# Mutating a nanobody against a Chloroflexota nucleic acid-binding protein

The target was a nucleic acid-binding protein from Chloroflexota: MNLRYGSLRSCISCGLKVHKDQLLRLVSNAPGEVKLDRTGKHPGRGAYLCNKGECWESGLKKNRLERTLRVNISTVNKNMILQEIAASV

The starting nanobody, numbered sequentially along its chain, was: EVQLVESGGGLVQAGGSLRLSCAASGSIYRLQYTRWYRQAPGKQRELVASITNDDITKYVDSVKGRFTISRDNAENTLYLQMNSLKPEDTAVYYCWDLNPDLDYKSYWGQGTQVTVSS

Structure prediction before any mutation:
Amino acid sequence: MNLRYGSLRSCISCGLKVHKDQLLRLVSNAPGEVKLDRTGKHPGRGAYLCNKGECWESGLKKNRLERTLRVNISTVNKNMILQEIAASV
Amino acid sequence: EVQLVESGGGLVQAGGSLRLSCAASGSIYRLQYTRWYRQAPGKQRELVASITNDDITKYVDSVKGRFTISRDNAENTLYLQMNSLKPEDTAVYYCWDLNPDLDYKSYWGQGTQVTVSS
């Protein structure tokens, strides 16, 4: 049985609700360190983001990622996230 | 305001080649995380190729091996070399850039038409 309907997630930027495998997952790995979760297995709260440039702009520019993950995210960390997500496609 | 300007589109026979260029209108604007998109009539705009500021490139499967994205940092110009063109490549091609130095603001070009005749 396919579990896709129980595995839907929403993009924090545009609200698109699709299977989590179709979204980029960002997690807080340690204090001050938010990163791309390539396996989907990292424990804890995730933030999900489309692989669309408009969604990256909105997600990184606004505090949506910080609110979803309940952490502060430095500019250095945001740039590392951008590097990771841009390289992953 | 910054504008991205595409050029190099046109009409070409199937099997032919075109090279698209994209440059920013402002002299101090530096392309960072750039992509080519395309939109065929009646279809959604779709990603074609991307290049990071660290020169990591990615392509959608339908163009892999035929299209090459590149950036000339000295000229601050993004290119898309399109070889072995097919009628299904017919679309308006758009340049897009996201600039983390400008608070992650992104910019679209106005588009350039590519028409591939059979």

Every structure and effect on binding here was computed from a model of the interface, not measured.

## Round 1: Tyr104 to Lys

The binder's Tyr104, in CDR3, lay against target Leu60, Lys78 and Leu82 and hydrogen-bonded to Asn79. The predicted effect of lysine was much weaker binding, so the starting design remained the running best. The variant could not be placed reliably, perhaps because a flexible cation suited this patch of leucine and lysine poorly.

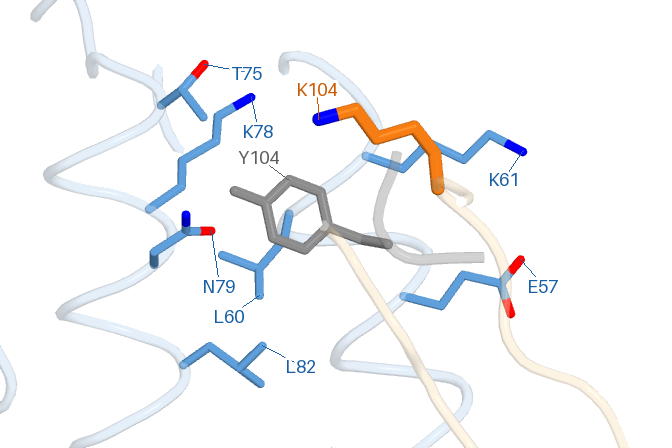
Tyr104 (gray) to Lys (orange), overlaid on the earlier pose, with target residues including Leu60, Lys78 and Leu82 in blue. Each close-up shows one of several predicted models, with close polar atoms joined by dashes; some don't hold up in repeat predictions, and the text doesn't count them.

## Round 2: Ser50 to Val

Ser50, in CDR2, only grazed target Val89. The computed call on valine was better, and it was kept. Val50 settled against target Ala87 and Val89, plausibly a better nonpolar match, while binder Arg35 gained hydrogen bonds to the target backbone at Ala86 and Ser88.

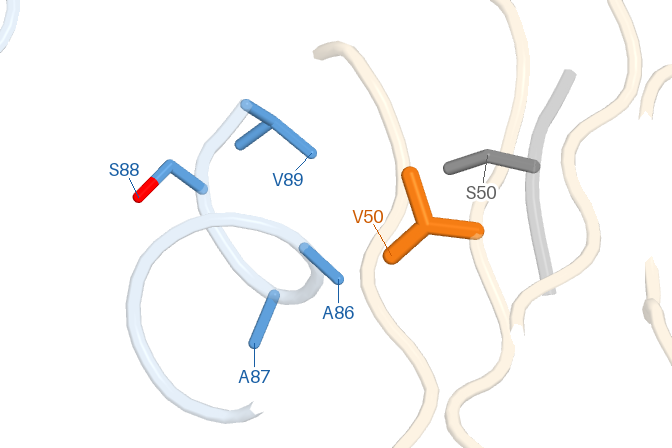
Ser50 to Val, with target Ala87 and Val89.

## Round 3: Tyr33 to Phe, Asp103 to Gly

Tyr33, in CDR1, rested on target Leu82, Gln83 and Ala86; Asp103, in CDR3, formed a salt bridge with target Lys61. The pair's predicted affinity exceeded that of the running best, and both were kept. Phe33 held the same contacts, suggesting the hydroxyl was dispensable. The salt bridge vanished, as did binder Ser106's hydrogen bonds to target Glu57, so the contacts did not explain the gain.

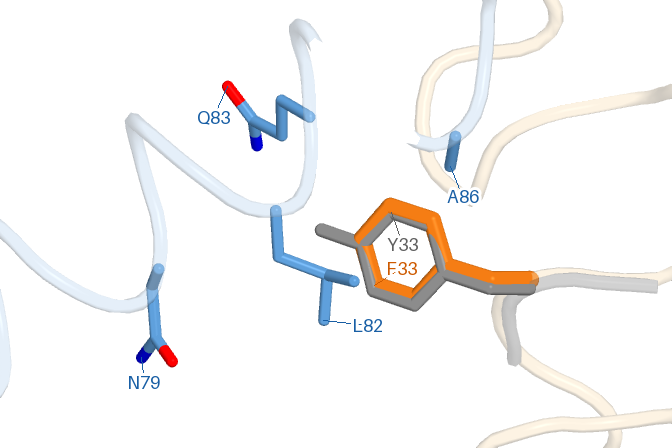
Tyr33 to Phe, with target Leu82, Gln83 and Ala86.

## Round 4: Arg35 to Gln, Tyr59 to Phe

Besides its bonds to the target backbone, CDR1's Arg35 hydrogen-bonded to target Asn51 and leaned on Trp56. Tyr59, in CDR2, skimmed target Val89. As I read the prediction, this pair was a large loss for binding. Phe59 stayed peripheral, while Gln35 kept only Trp56, probably lacking the reach for arginine's hydrogen bonds.

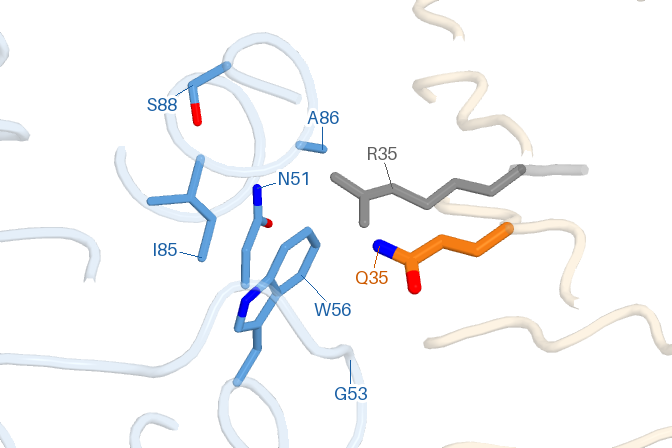
Arg35 to Gln, with target Asn51, Trp56, Ala86 and Ser88.

## Round 5: Pro100 to Leu

Pro100, in CDR3, sat against target Leu82. With leucine there, binding was expected to be badly compromised. Leu100 reached target Asn79 as well as Leu82, but binder Tyr104 lost its hold on target Lys61 and Leu82. Proline's rigidity may have shaped the loop that positioned Tyr104.

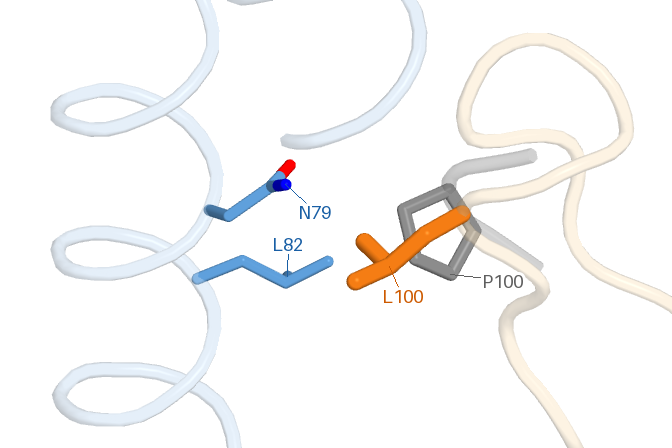
Pro100 to Leu, with target Asn79 and Leu82.

## Round 6: Lys58 to Leu, Pro100 to Asn

Lys58, in CDR2, contacted target Val89, and Pro100 met target Leu82. When binding was modelled, the result was a large loss relative to the running best. No dependable pose emerged. Removing proline may have loosened CDR3, though either mutation could have been responsible.

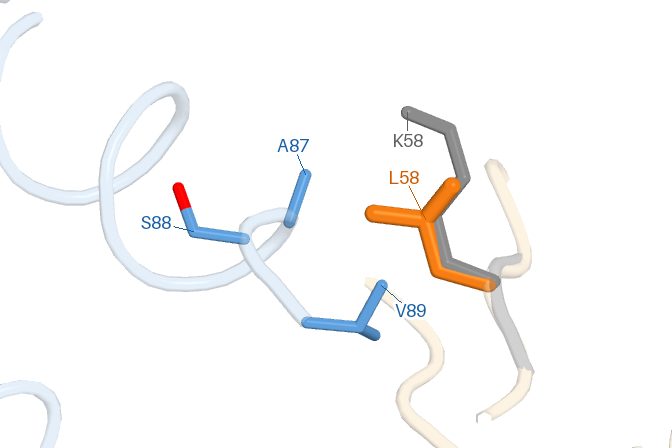
Lys58 to Leu, overlaid on the earlier pose, with target Ala87, Ser88 and Val89.

## Round 7: Tyr59 to Pro, Leu98 to Ile

Tyr59 brushed target Val89, while CDR3's Leu98 nestled against target Trp56 and Leu82. Binding was predicted to be neither clearly stronger nor weaker, and neither mutation was kept. Pro59 remained marginal and Ile98 retained both partners, suggesting that this patch accepted a similarly sized hydrophobic side chain.

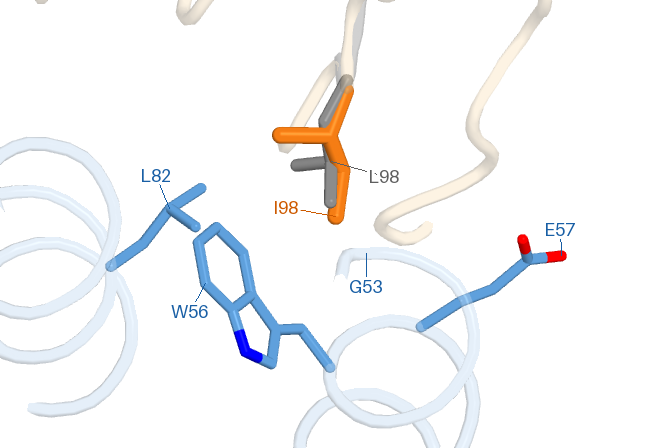
Leu98 to Ile, with target Trp56 and Leu82.

## Round 8: Pro100 to Val, Tyr104 to Phe

Both old residues touched target Leu82, and Tyr104 also engaged target Leu60, Lys61, Lys78 and Asn79. The computed call was worse. Val100 made little contact, and Phe104 kept only Leu60 and Lys78. Losing the hydrogen bond to Asn79 and the cover over Leu82 may both have mattered.

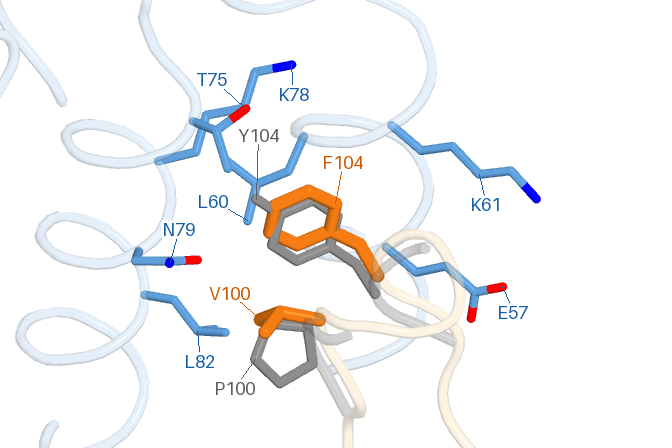
Pro100 to Val and Tyr104 to Phe, with target Leu60, Asn79 and Leu82.

## Round 9: Asp54 to Asn, Tyr59 to Gln

In CDR2, Asp54 hardly reached target Gln83, and Tyr59 grazed target Val89. The modelled affinity surpassed that of the running best, so both mutations carried forward. Gln59 stayed peripheral, while Asn54 hydrogen-bonded to Gln83. Pairing two amides may have helped, but neither mutation was tested alone.

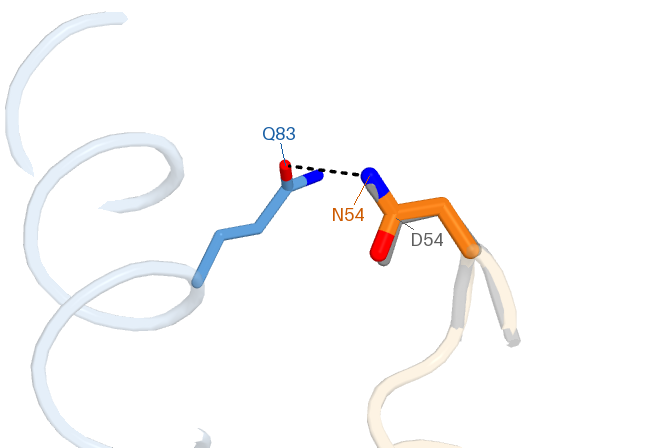
Asp54 to Asn, with target Gln83.

## Round 10: Val50 to Ser, Tyr104 to Phe

Val50 covered target Ala87 and Val89; Tyr104 bonded to target Asn79 beside Leu60 and Leu82. I read this prediction as a heavy loss for binding. Phe104 stayed well packed but lacked the hydrogen bond. Ser50 made only glancing contact, and binder Arg35 lost its bonds to the target backbone, apparently undoing round 2.

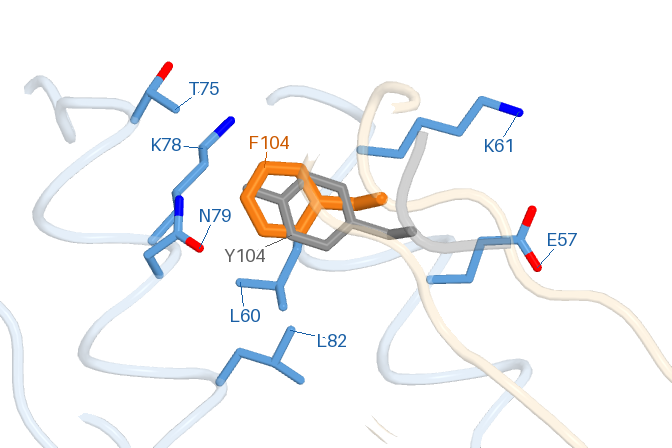
Tyr104 to Phe, with target Leu60, Asn79 and Leu82.

## Round 11: Lys105 to Arg

Lys105, in CDR3, scarcely met target Glu57. With arginine there, binding was expected to be essentially untouched, and the running best stood. Arg105 was equally peripheral, so exchanging positive side chains presumably mattered little.

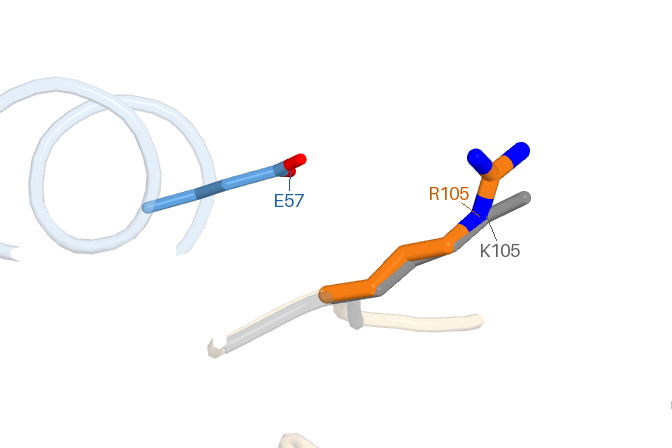
Lys105 to Arg, with target Glu57.

## Round 12: Phe33 to Gly, Lys58 to Leu

Phe33 spanned target Leu82, Gln83 and Ala86, and Lys58 touched target Val89. Modelled binding showed a large loss relative to the running best. The pose was uncertain. Deleting the ring plausibly left a gap over the target helix, although Leu58 had also featured in round 6's loss.

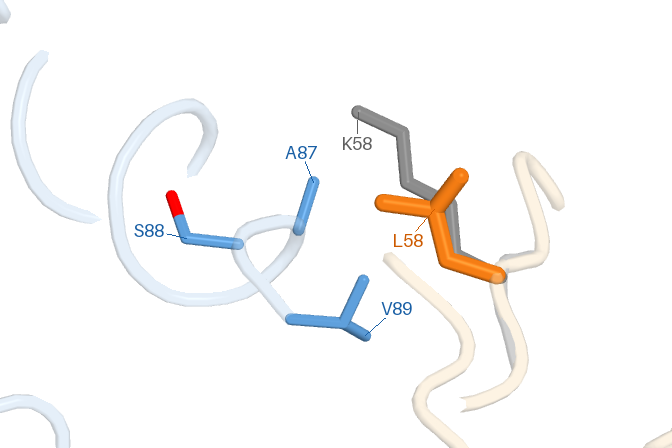
Lys58 to Leu, overlaid on the earlier pose, with target Ala87 and Val89.

## Round 13: Arg35 to Gly, Gly103 to Glu

Arg35 linked target Asn51, Trp56, Ala86 and Ser88, while Gly103 skimmed target Glu57 and Lys61. The predicted effect was much weaker binding. Gly35 made no lasting contact, and Glu103 formed no salt bridge with Lys61. Losing arginine's network was the likelier cause.

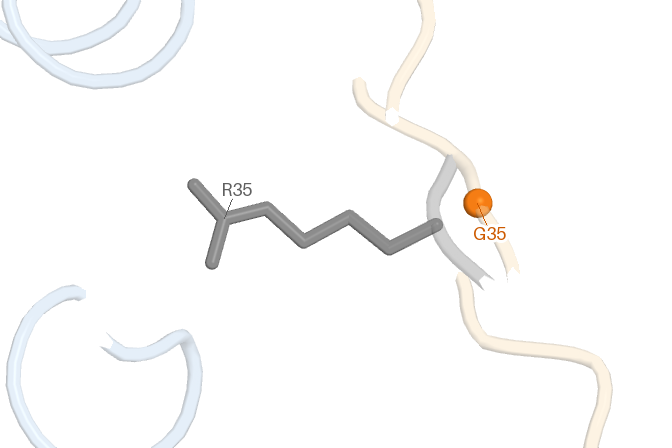
Arg35 to Gly, with the old binder overlaid on the new pose and no target residue close enough to draw.

## Round 14: Arg35 to Lys, Tyr104 to Trp

Arg35 bonded to the target's Asn51 and backbone, and Tyr104 to its Asn79. The computed call was far worse. No trustworthy pose was found, suggesting that retaining charge and aromaticity was insufficient when shape and hydrogen-bond geometry changed.

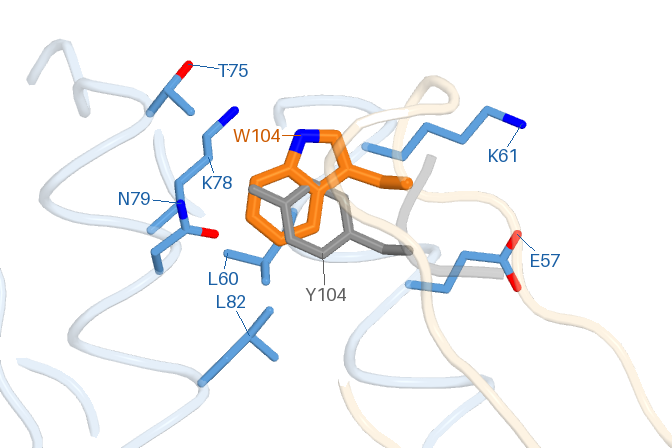
Tyr104 to Trp, with target Leu60, Asn79 and Leu82.

## Round 15: Thr34 to Ser, Lys105 to Arg

Thr34, in CDR1, had no consistent target partner, and Lys105 brushed target Glu57. Predicted affinity exceeded that of the running best, and both mutations were kept. Their unchanged contacts offered no explanation. Since Arg105 alone had made little difference, Ser34 or the combination probably helped.

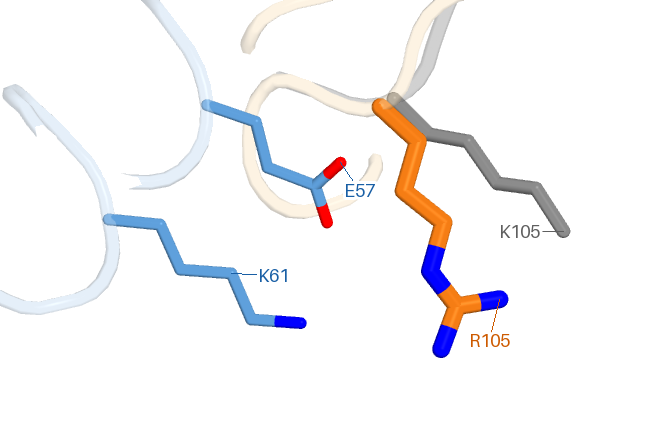
Lys105 to Arg, with target Glu57 and Lys61.

## Round 16: Arg35 to Tyr, Val50 to Ser

Arg35 now also bonded to the backbone of target Ile85, and Val50 lay against target Ala87 and Val89. To my eye, the prediction was a major loss for binding. The complex could not be modelled reliably, perhaps because both mutations weakened the hold on the target's C-terminal end.

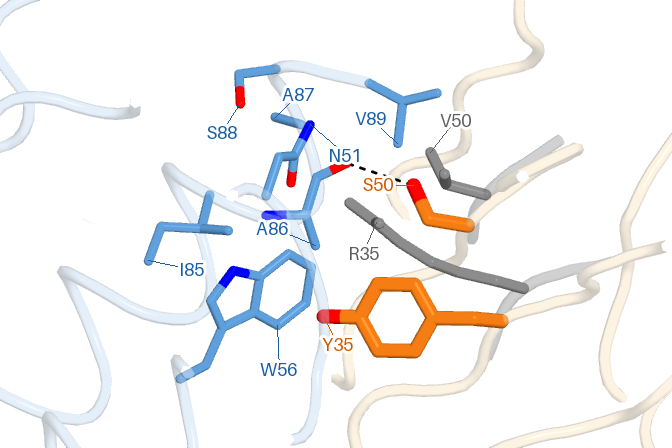
Arg35 to Tyr and Val50 to Ser, with target Asn51, Trp56 and Ile85 through Val89.

## Round 17: Arg35 to Leu, Arg105 to Tyr

Arg35 held its hydrogen-bond network beside target Trp56, while Arg105 grazed target Glu57. With these mutations, binding was expected to be severely compromised. Leu35 kept only Trp56, and Tyr105 met target Lys61. New hydrogen bonds from binder Tyr37 to target Gly53 and Glu54 apparently could not replace arginine's.

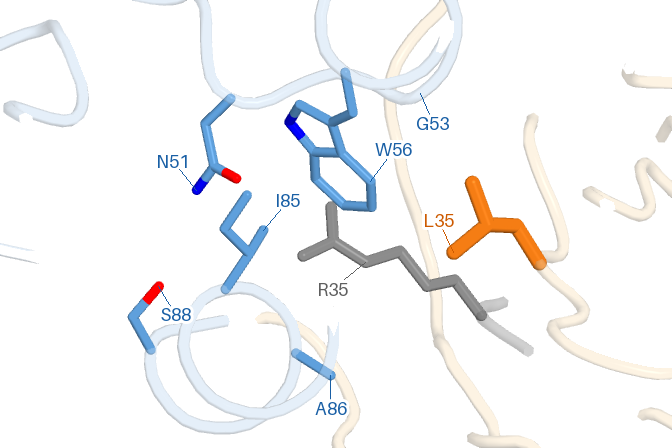
Arg35 to Leu, with target Asn51, Trp56 and Ala86.

## Round 18: Arg35 to His, Tyr104 to Asn

Arg35 bridged target Asn51 and the C-terminal backbone; Tyr104 engaged target Leu60, Lys61, Asn79 and Leu82. Modelled binding fell far below the running best. No convincing pose emerged, and the shorter side chains may have failed to span these sites.

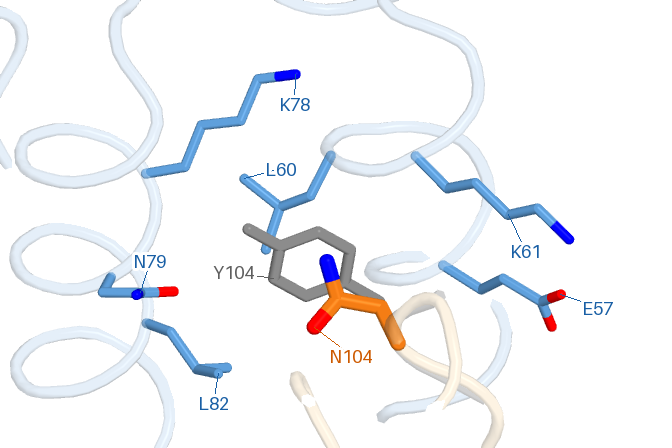
Tyr104 to Asn, overlaid on the earlier pose, with target Leu60, Asn79 and Leu82.

## Round 19: Arg35 to Ser, Trp96 to Ile

Arg35 and CDR3's Trp96 both leaned on target Trp56, with Trp96 also covering target Gly53. The predicted effect was far weaker binding. Placement was unreliable, but shrinking both residues plausibly removed hydrogen bonds and a broad packing surface together.

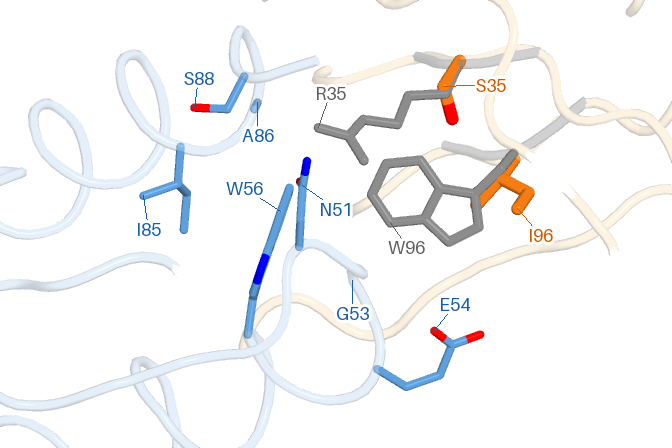
Arg35 to Ser and Trp96 to Ile, overlaid on the earlier pose, with target Asn51, Gly53 and Trp56.

## The final design

The best design came from round 15 and was predicted to bind far better than the start. It carried Tyr33 to Phe, Thr34 to Ser, Ser50 to Val, Asp54 to Asn, Tyr59 to Gln, Asp103 to Gly and Lys105 to Arg.

Its sequence was: EVQLVESGGGLVQAGGSLRLSCAASGSIYRLQFSRWYRQAPGKQRELVAVITNNDITKQVDSVKGRFTISRDNAENTLYLQMNSLKPEDTAVYYCWDLNPDLGYRSYWGQGTQVTVSS

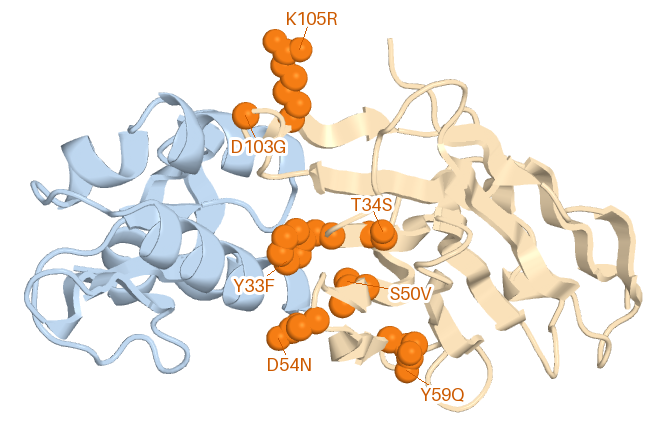
The final complex, with the target pale blue, the binder pale orange and mutated side chains as orange spheres.

## What this target wants from a binder

The predictions favored arginine at binder position 35, reaching target Asn51 and the backbone of Ile85, Ala86 and Ser88. Every replacement fared far worse, though each came with a second mutation. At position 50, nonpolar valine suited target Ala87 and Val89 better than serine did.

They also favored hydrophobic cover over target Trp56 and Leu82, supplied by the binder's Phe33, Trp96, leucine or isoleucine at 98, and rigid Pro100. Binder Tyr104 offered both a ring for target Leu60 and Leu82 and a hydrogen bond to Asn79. Binder positions 59, 103 and 105 appeared more forgiving.

The changes to avoid, on these predictions, were replacing the binder's Arg35, Pro100 or Tyr104 and returning to Ser50. Gly33, Leu58 and Ile96 also looked risky, though they were seen only in double mutants.